Side-chain replacements in a nanobody against a DUF3240 domain-containing protein

The target was a DUF3240 domain-containing protein from a Gammaproteobacteria bacterium, and the chain used may represent one domain of it.

Target sequence: MNDTEALVTLNVPPDLEEQIVDWLLAREDGTGFTSFPVYGHSTSHAGLSPTEQVTGRQRRQQFQIQIRADNVNAFIDNVRQSFGAAGIHYWVLPLTLGGHLAAPT

The site comprised two helical stretches of the target, roughly D15 to A26 and N78 to F83, with the loop following each. The binder was a 125-residue nanobody, numbered sequentially rather than by an antibody scheme.

Starting binder sequence: DVQLVESGGGLVNPGGSLRLSCAASGRSFSLKVMGWFRQAPGKEREFVVAINGGGDTFDAVSLEGRFTISRDNAKNTVYLQINSLRPEDTAVYYCASLILLGVSGSYIRKKVYYWGQGTLVTVSS

Modelled complex:
Amino acid sequence: MNDTEALVTLNVPPDLEEQIVDWLLAREDGTGFTSFPVYGHSTSHAGLSPTEQVTGRQRRQQFQIQIRADNVNAFIDNVRQSFGAAGIHYWVLPLTLGGHLAAPT
Amino acid sequence: DVQLVESGGGLVNPGGSLRLSCAASGRSFSLKVMGWFRQAPGKEREFVVAINGGGDTFDAVSLEGRFTISRDNAKNTVYLQINSLRPEDTAVYYCASLILLGVSGSYIRKKVYYWGQGTLVTVSS
């Protein structure tokens, strides 16, 4: 593959969902993304509701963003700058192949 | 919904100082970007300063460091310390809940979600 792409995953507190969506949509590169709710599992009780403290799981929102690999560091720096230490976890996976099947006109 | 209530405005002499407070309601205050804007009579509302959830601050360059933002996440409160007040600082000061869309040098892109009602600061001339 001549243009290497990566999948960036952002795992964020659910109360940031709207702000992350707005931030992603404001990007000028037209990058698309998907998102879905998940449960995080941890022994830490910081920020958990009483129910979450009993179960040891917390609701999170997860975002997946496909971008060029050479833009990953800048993307993560921009997230850090805009959201600071807002409890966002991230990881990056290289993509072997990605594409978009255009609809006929 | 988020409600923002400012306080601490008033009449001051040139060279004086004021500390404005903004009490925020709503969930997850510690995760939110908070900021201060101001609107002088006959002028557009202008950005003053913002603070993200991690405590990083983003200032309008033209204000020469006279405006310091801080936050107390335990009290859901954000503060604006205004020092060396000048007559041109006379304005209604607004607390805001916002997002930073991009920061490039001195340029700051932002989107405001909620505005406070404002508190008037008058610096006598």
């Amino acid at each position: 593959m001549n243009d290497t792409e990566a999948l960036v995953t952002l795992n964020v507190p659910p109360d940031l969902e709207e702000q992350i969506v707005d931030w992603l949509l404001a990007r000028e590169d037209g990058t698309g993304f998907t998102s879905f709710p998940v449960y995080g599992h941890s022994t830490s009780h910081a920020g958990l509701s009483p129910t979450e403290q009993v179960t040891g799981r917390q609701r999170r929102q997860q975002f997946q963003i496909q971008i060029r690999a050479d833009n990953v560091n800048a993307f993560i720096d921009n997230v850090r700058q805009s959201f600071g230490a807002a409890g966002i976890h991230y990881w990056v996976l290289p993509l072997t192949l990605g594409g978009h099947l255009a609809a006929p006109t | 919904d988020v409600q923002l209530v400012e306080s601490g405005g008033g009449l001051v002499n040139p060279g004086g100082s004021l500390r404005l407070s903004c009490a925020a309601s709503g969930r997850s205050f510690s995760l939110k970007v908070m900021g201060w804007f101001r609107q002088a009579p006959g002028k557009e509302r202008e950005f003053v300063v913002a603070i993200n959830g991690g405590g990083d601050t983003f200032d309008a360059v033209s204000l020469e460091g006279r405006f310091t933002i801080s936050r107390d996440n335990a009290k859901n409160t954000v503060y604006l310390q205004i020092n060396s007040l000048r007559p041109e600082d006379t304005a209604v000061y607004y607390c805001a809940s916002l997002i930073l869309l991009g920061v490039s040098g001195s340029y700051i892109r932002k989107k405001v979600y909620y505005w406070g009602q404002g508190t008037l600061v008058t610096v006598s001339s």

All replacements were made in the binder, each trial modifying the best design so far, termed the parent sequence. Structures and binding effects alike were computed and would require experimental confirmation.

1. F58I/L101R altered F58 in CDR2, which lay against target Q81, and L101 in CDR3, which rested on target W23 and A26. Following these replacements, the complex showed greatly impaired predicted binding, and the starting design was retained. No reliable binding geometry emerged. A charge beside nonpolar W23 may have been unfavorable, although losing the ring at 58 could also have mattered.

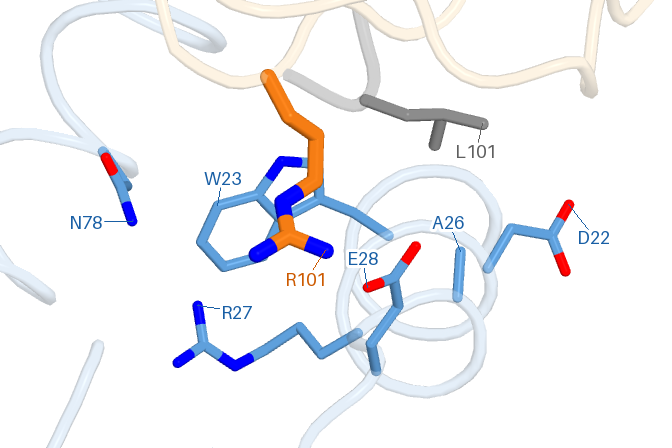
L101R near target W23, A26 and R27, with the old side chain in gray, the new in orange and target residues in blue. Here and below, any dashes link polar atoms that lie close in one sampled model; some don't hold up in repeat predictions, and the text doesn't count them.

2. G54A/G102P replaced a CDR2 glycine that grazed target G84 and A85 and a CDR3 glycine with no persistent contact. Under these replacements, computed affinity held about steady, and the parent sequence stood. A54 packed against target G84 and A85, and P102 against target W23 and N78, but binder V103 lost target Q81. The gains and the loss may have offset one another.

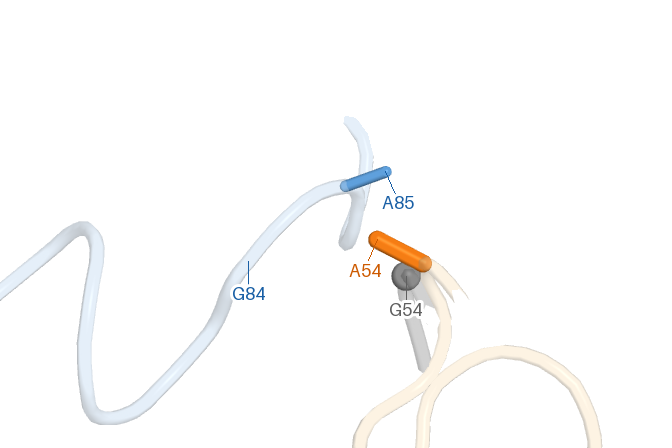
G54A beside target G84 and A85.

3. K32F/G54L changed K32 in CDR1, which only brushed target D15 and Q19, and G54, at the edge of target G84 and A85. Under this pair, predicted affinity moved sharply upward, and the variant became the parent sequence. F32 lay against target Q19, L54 covered target R80, G84 and A85, and binder V33 reached target S82, while binder S28 and L31 lost target D15 and P13, respectively. Larger nonpolar side chains probably filled loosely packed space, though their separate contributions were unresolved.

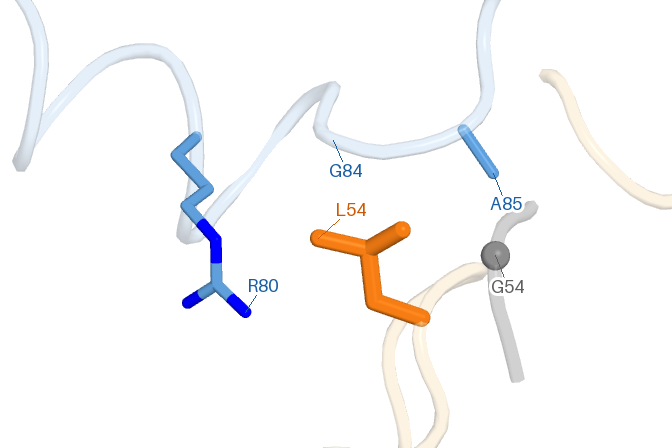
G54L with target R80, G84 and A85.

4. N52P/I99L concerned N52 in CDR2, hydrogen-bonded to the backbone of target Q81, and I99 in CDR3, seated against target Q19, W23 and F83. In the model, the pair appeared to leave the binder much worse at binding, and it was discarded. L99 kept the same partners, but P52 had no lasting contact. Binder S28 and L31 regained their earlier contacts, while L54 lost target R80, V33 lost target S82, and L100 lost its backbone bond to target W23. Proline cannot donate a hydrogen bond and may have distorted CDR2, but a cost from L99 could not be excluded.

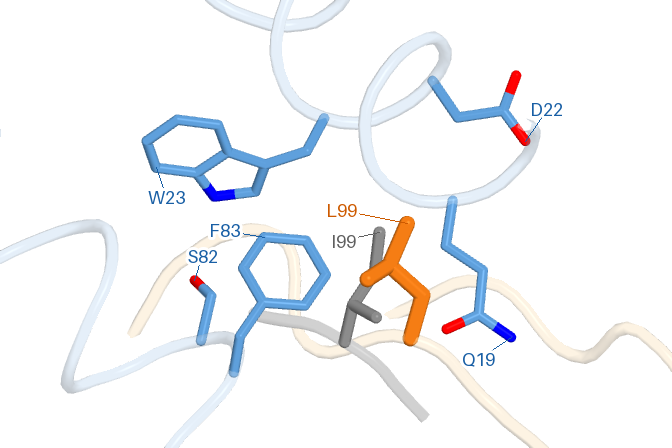
I99L among target Q19, W23 and F83.

5. I99V/L101G shortened I99, which met target Q19, W23 and F83, and removed the L101 side chain from target W23 and A26. There was reason to expect far weaker binding, so the parent sequence was kept. The variant could not be placed with confidence, plausibly because both replacements withdrew nonpolar surface from around W23.

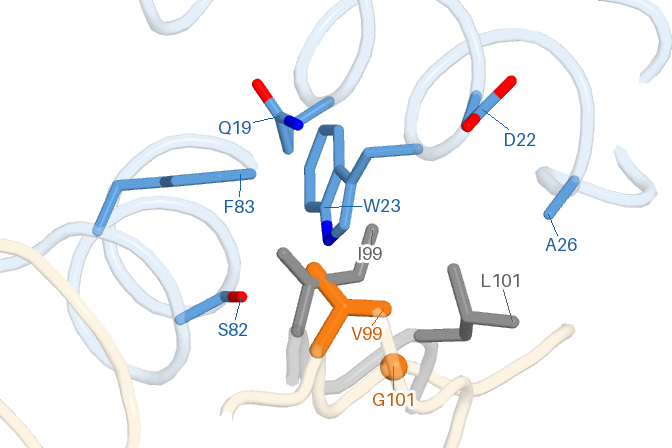
I99V/L101G laid onto the parent's pose, with target Q19, W23, A26 and F83.

6. L101F/R109Y put aromatic rings in place of L101, adjoining target W23 and A26, and R109 in CDR3, hydrogen-bonded to the backbone of target A26. The variant would presumably bind much more weakly than the parent sequence and was set aside. Its position on the target was uncertain. Phenylalanine may have fitted poorly despite being nonpolar, or tyrosine may have failed to reproduce the arginine's bond.

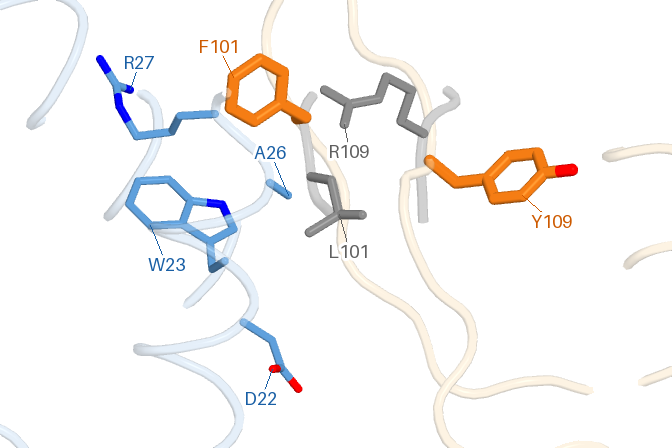
L101F/R109Y near target W23, A26 and R27.

7. L54D/L101H introduced polar groups at L54, which covered target R80, G84 and A85, and at L101, next to target W23 and A26. Following this change, modelled binding was severely impaired, and the parent sequence remained. No dependable complex was obtained. Although aspartate might have paired with R80, burying polar groups at these packing positions probably cost more than it returned.

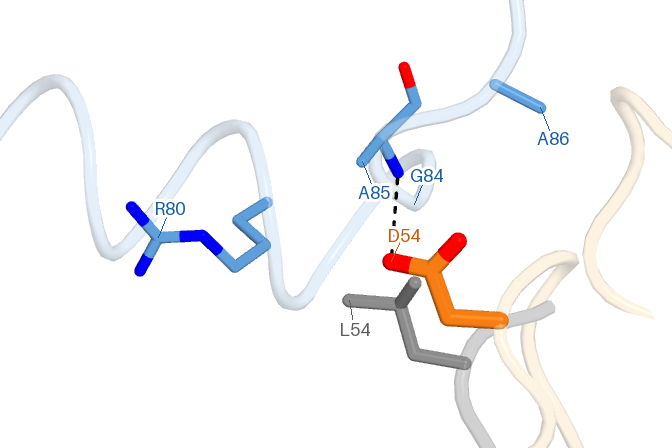
L54D near target R80, G84 and A85.

8. F32S/Y113F affected two residues lying against target Q19, namely F32 and the CDR3 residue Y113, which also hydrogen-bonded to target D22. Under these replacements, predicted affinity went down steeply, and neither was kept. The binding mode was unresolved. Removing the ring at 32, the hydroxyl at 113, or both could have loosened the hold on this helix.

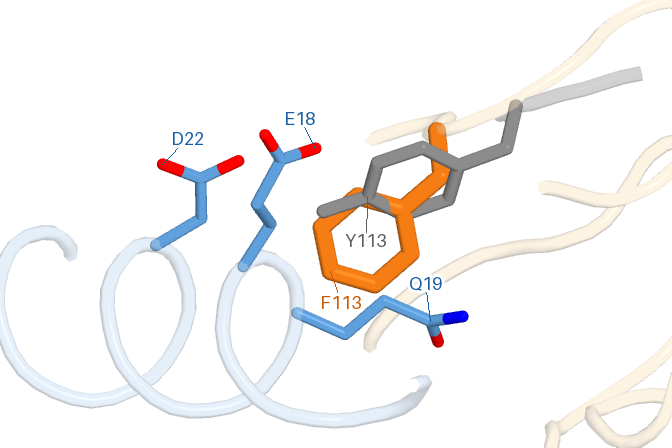
Y113F beside target Q19 and D22.

9. Y113E alone exchanged the tyrosine contacting target Q19 and D22 for an acid. With it, computed affinity moved far downward, leaving the parent sequence in place. E113 made no stable contact, binder F32 and I99 lost target Q19, and binder L31 lost target L16, while binder L101 and R109 engaged target R27. Loss of the ring and repulsion from D22 probably shifted the binder along the site.

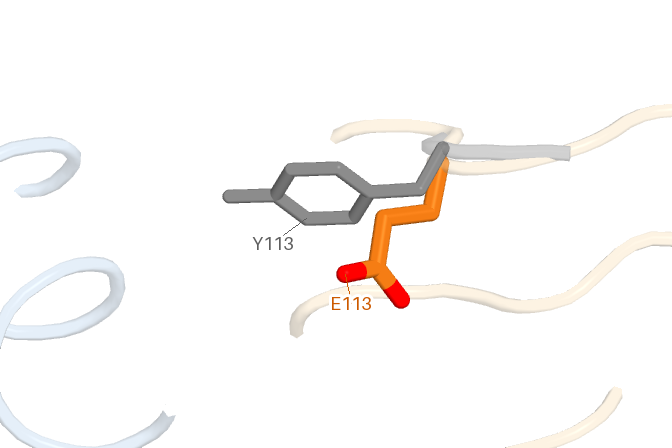
Y113E, with the old binder laid onto the new pose and no target residue near enough to be drawn.

10. G102P was tried by itself, at a glycine that still had no regular partner on the target. In the model, it appeared to leave the binder better at binding, and it entered the parent sequence. P102 packed against target W23 and R27, and binder V103 gained packing and a backbone hydrogen bond with target N78. Proline likely added nonpolar surface and stiffened CDR3. The neutral result of trial 2 suggested that the benefit depended on the accompanying residues.

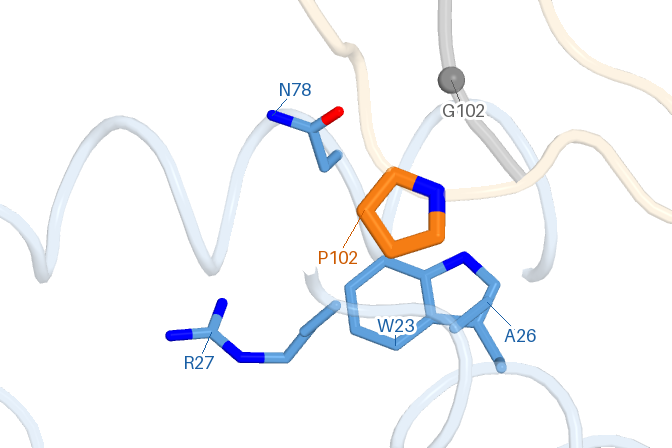
G102P with target W23, R27 and N78.

11. L54N/I99V altered L54, over target R80, G84 and A85, and I99, against target Q19, W23 and F83. Much weaker binding was to be expected, and the pair was dropped. N54 hydrogen-bonded to the backbone of target A85 but no longer reached R80, while V99 retained only F83. CDR1 contacts also shifted, with binder F32 moving from target Q19 to L16. The new bond apparently could not compensate for the lost packing.

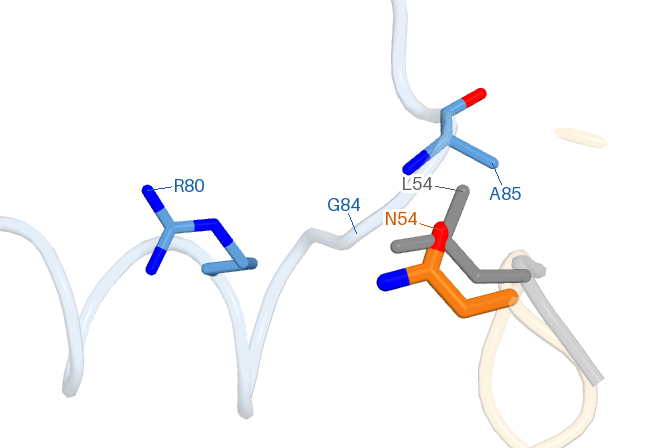
L54N near target R80, G84 and A85.

12. R109V/Y113N replaced R109, bonded to the backbone of target A26, and Y113, which engaged target Q19 and D22. This variant would presumably bind far less well than the parent sequence, which was retained. No convincing placement was found. Valine has no side-chain donor, and asparagine was probably too short to stand in for tyrosine.

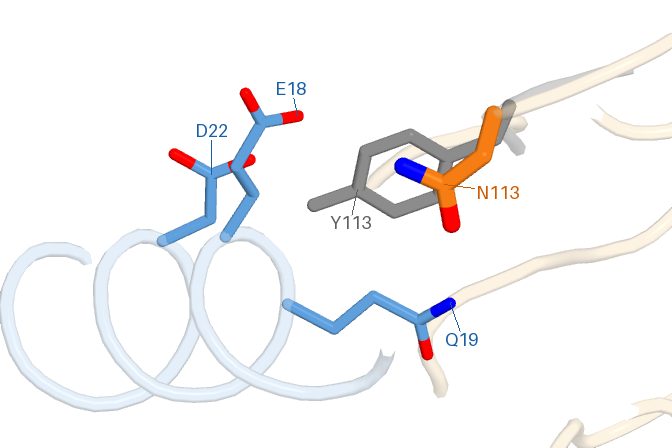
Y113N beside target Q19 and D22.

13. L54I/Y113I placed isoleucine at L54, adjoining target R80, G84 and A85, and at Y113, adjoining target Q19 and D22. Following these replacements, the complex showed heavily impaired predicted binding, and the variant was rejected. Its orientation remained uncertain. Losing the tyrosine's ring and bond to D22 might have sufficed, so tolerance for isoleucine at 54 stayed unknown.

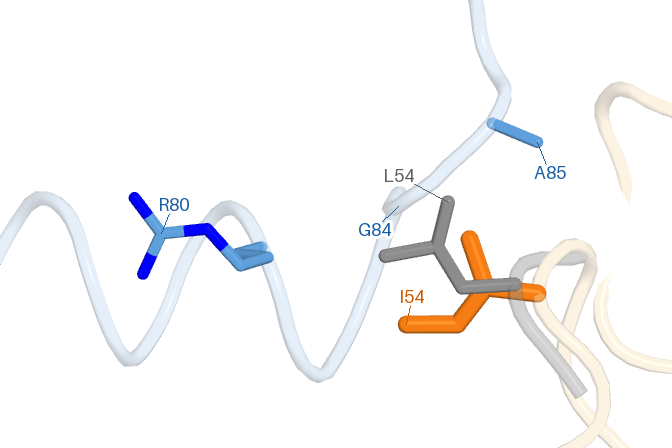
L54I with target R80, G84 and A85.

14. L100N/Y113Q changed Y113, the partner of target Q19 and D22, and L100 in CDR3, which packed against target Q81 and S82 and formed backbone hydrogen bonds with target W23 and S82. Under this pair, modelled affinity fell greatly, and the parent sequence was unchanged. No well-defined interface resulted. The amides could form hydrogen bonds but probably could not replace the packing of leucine and tyrosine.

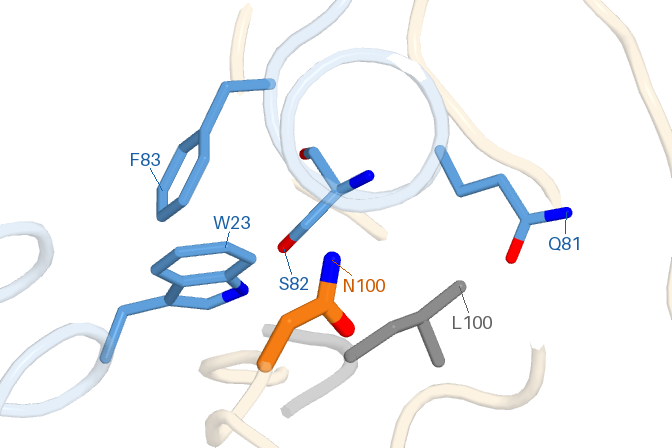
L100N laid onto the parent's pose, with target W23, Q81 and S82.

15. S28T/S30R modified two CDR1 serines, S28 in marginal contact with target D15 and S30 without a consistent partner. With these replacements, predicted affinity moved upward, and both joined the parent sequence. T28 had no sustained contact, R30 only skimmed target D15, A85 and A86, and binder V103 lost its backbone bond to target N78. These contacts did not explain the gain, although attraction between R30 and D15 was conceivable.

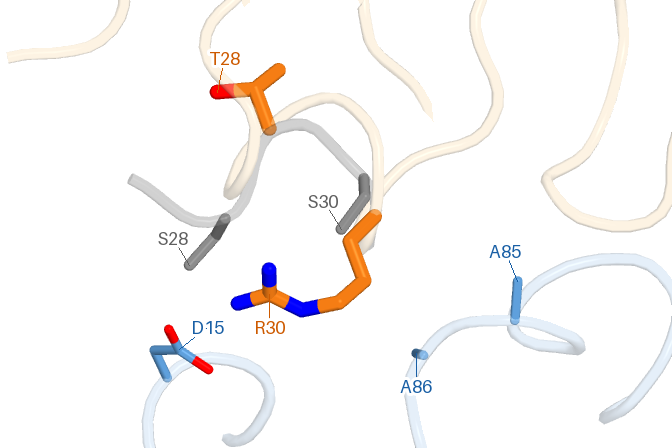
S28T/S30R near target D15, A85 and A86.

16. L100V alone shortened the leucine that lay against target Q81 and S82 and whose backbone bonded to target W23 and S82. In the model, it appeared to leave the binder far worse at binding, and it was not adopted. The binder could no longer be positioned reliably. Valine, shorter and branched nearer the main chain, may have both lost packing and disturbed those backbone bonds.

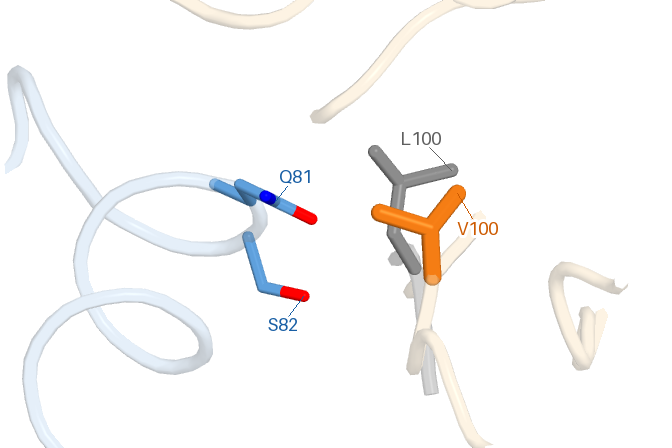
L100V beside target Q81 and S82.

The best design overall came from trial 15 and carried S28T/S30R/K32F/G54L/G102P. It had a confidently modelled interface and was predicted to bind far better than the starting design.

Final binder sequence: DVQLVESGGGLVNPGGSLRLSCAASGRTFRLFVMGWFRQAPGKEREFVVAINGLGDTFDAVSLEGRFTISRDNAKNTVYLQINSLRPEDTAVYYCASLILLPVSGSYIRKKVYYWGQGTLVTVSS

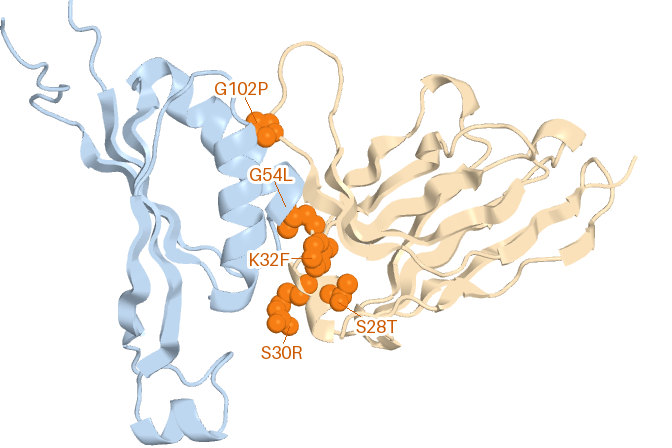
The final complex, with the target in pale blue, the binder in pale orange and side chains differing from the start as orange spheres.

For this target, the predictions favored a nonpolar CDR3 core spanning both helices: binder I99 against target Q19, W23 and F83, L100 against target Q81 and S82, L101 against target A26, and P102 against target W23 and R27. They also favored binder Y113, offering a ring to target Q19 and a hydroxyl to target D22, and, as a pair, F32 against target Q19 and L54 over target R80, G84 and A85.

Around this core, the preferred model retained salt bridges from binder R27 and K111 to target D15 and D22, respectively, and hydrogen bonds from binder N52, S104 and R109 to the target's Q81 backbone, E28 and A26 backbone, although none was tested alone. The clearest replacements to avoid in the predictions were an acid at binder position 113 and valine at 100. Variants that changed I99 or L101, put a polar residue at 54 or otherwise replaced Y113 also fared poorly, but always carried a second replacement that could have shared the responsibility.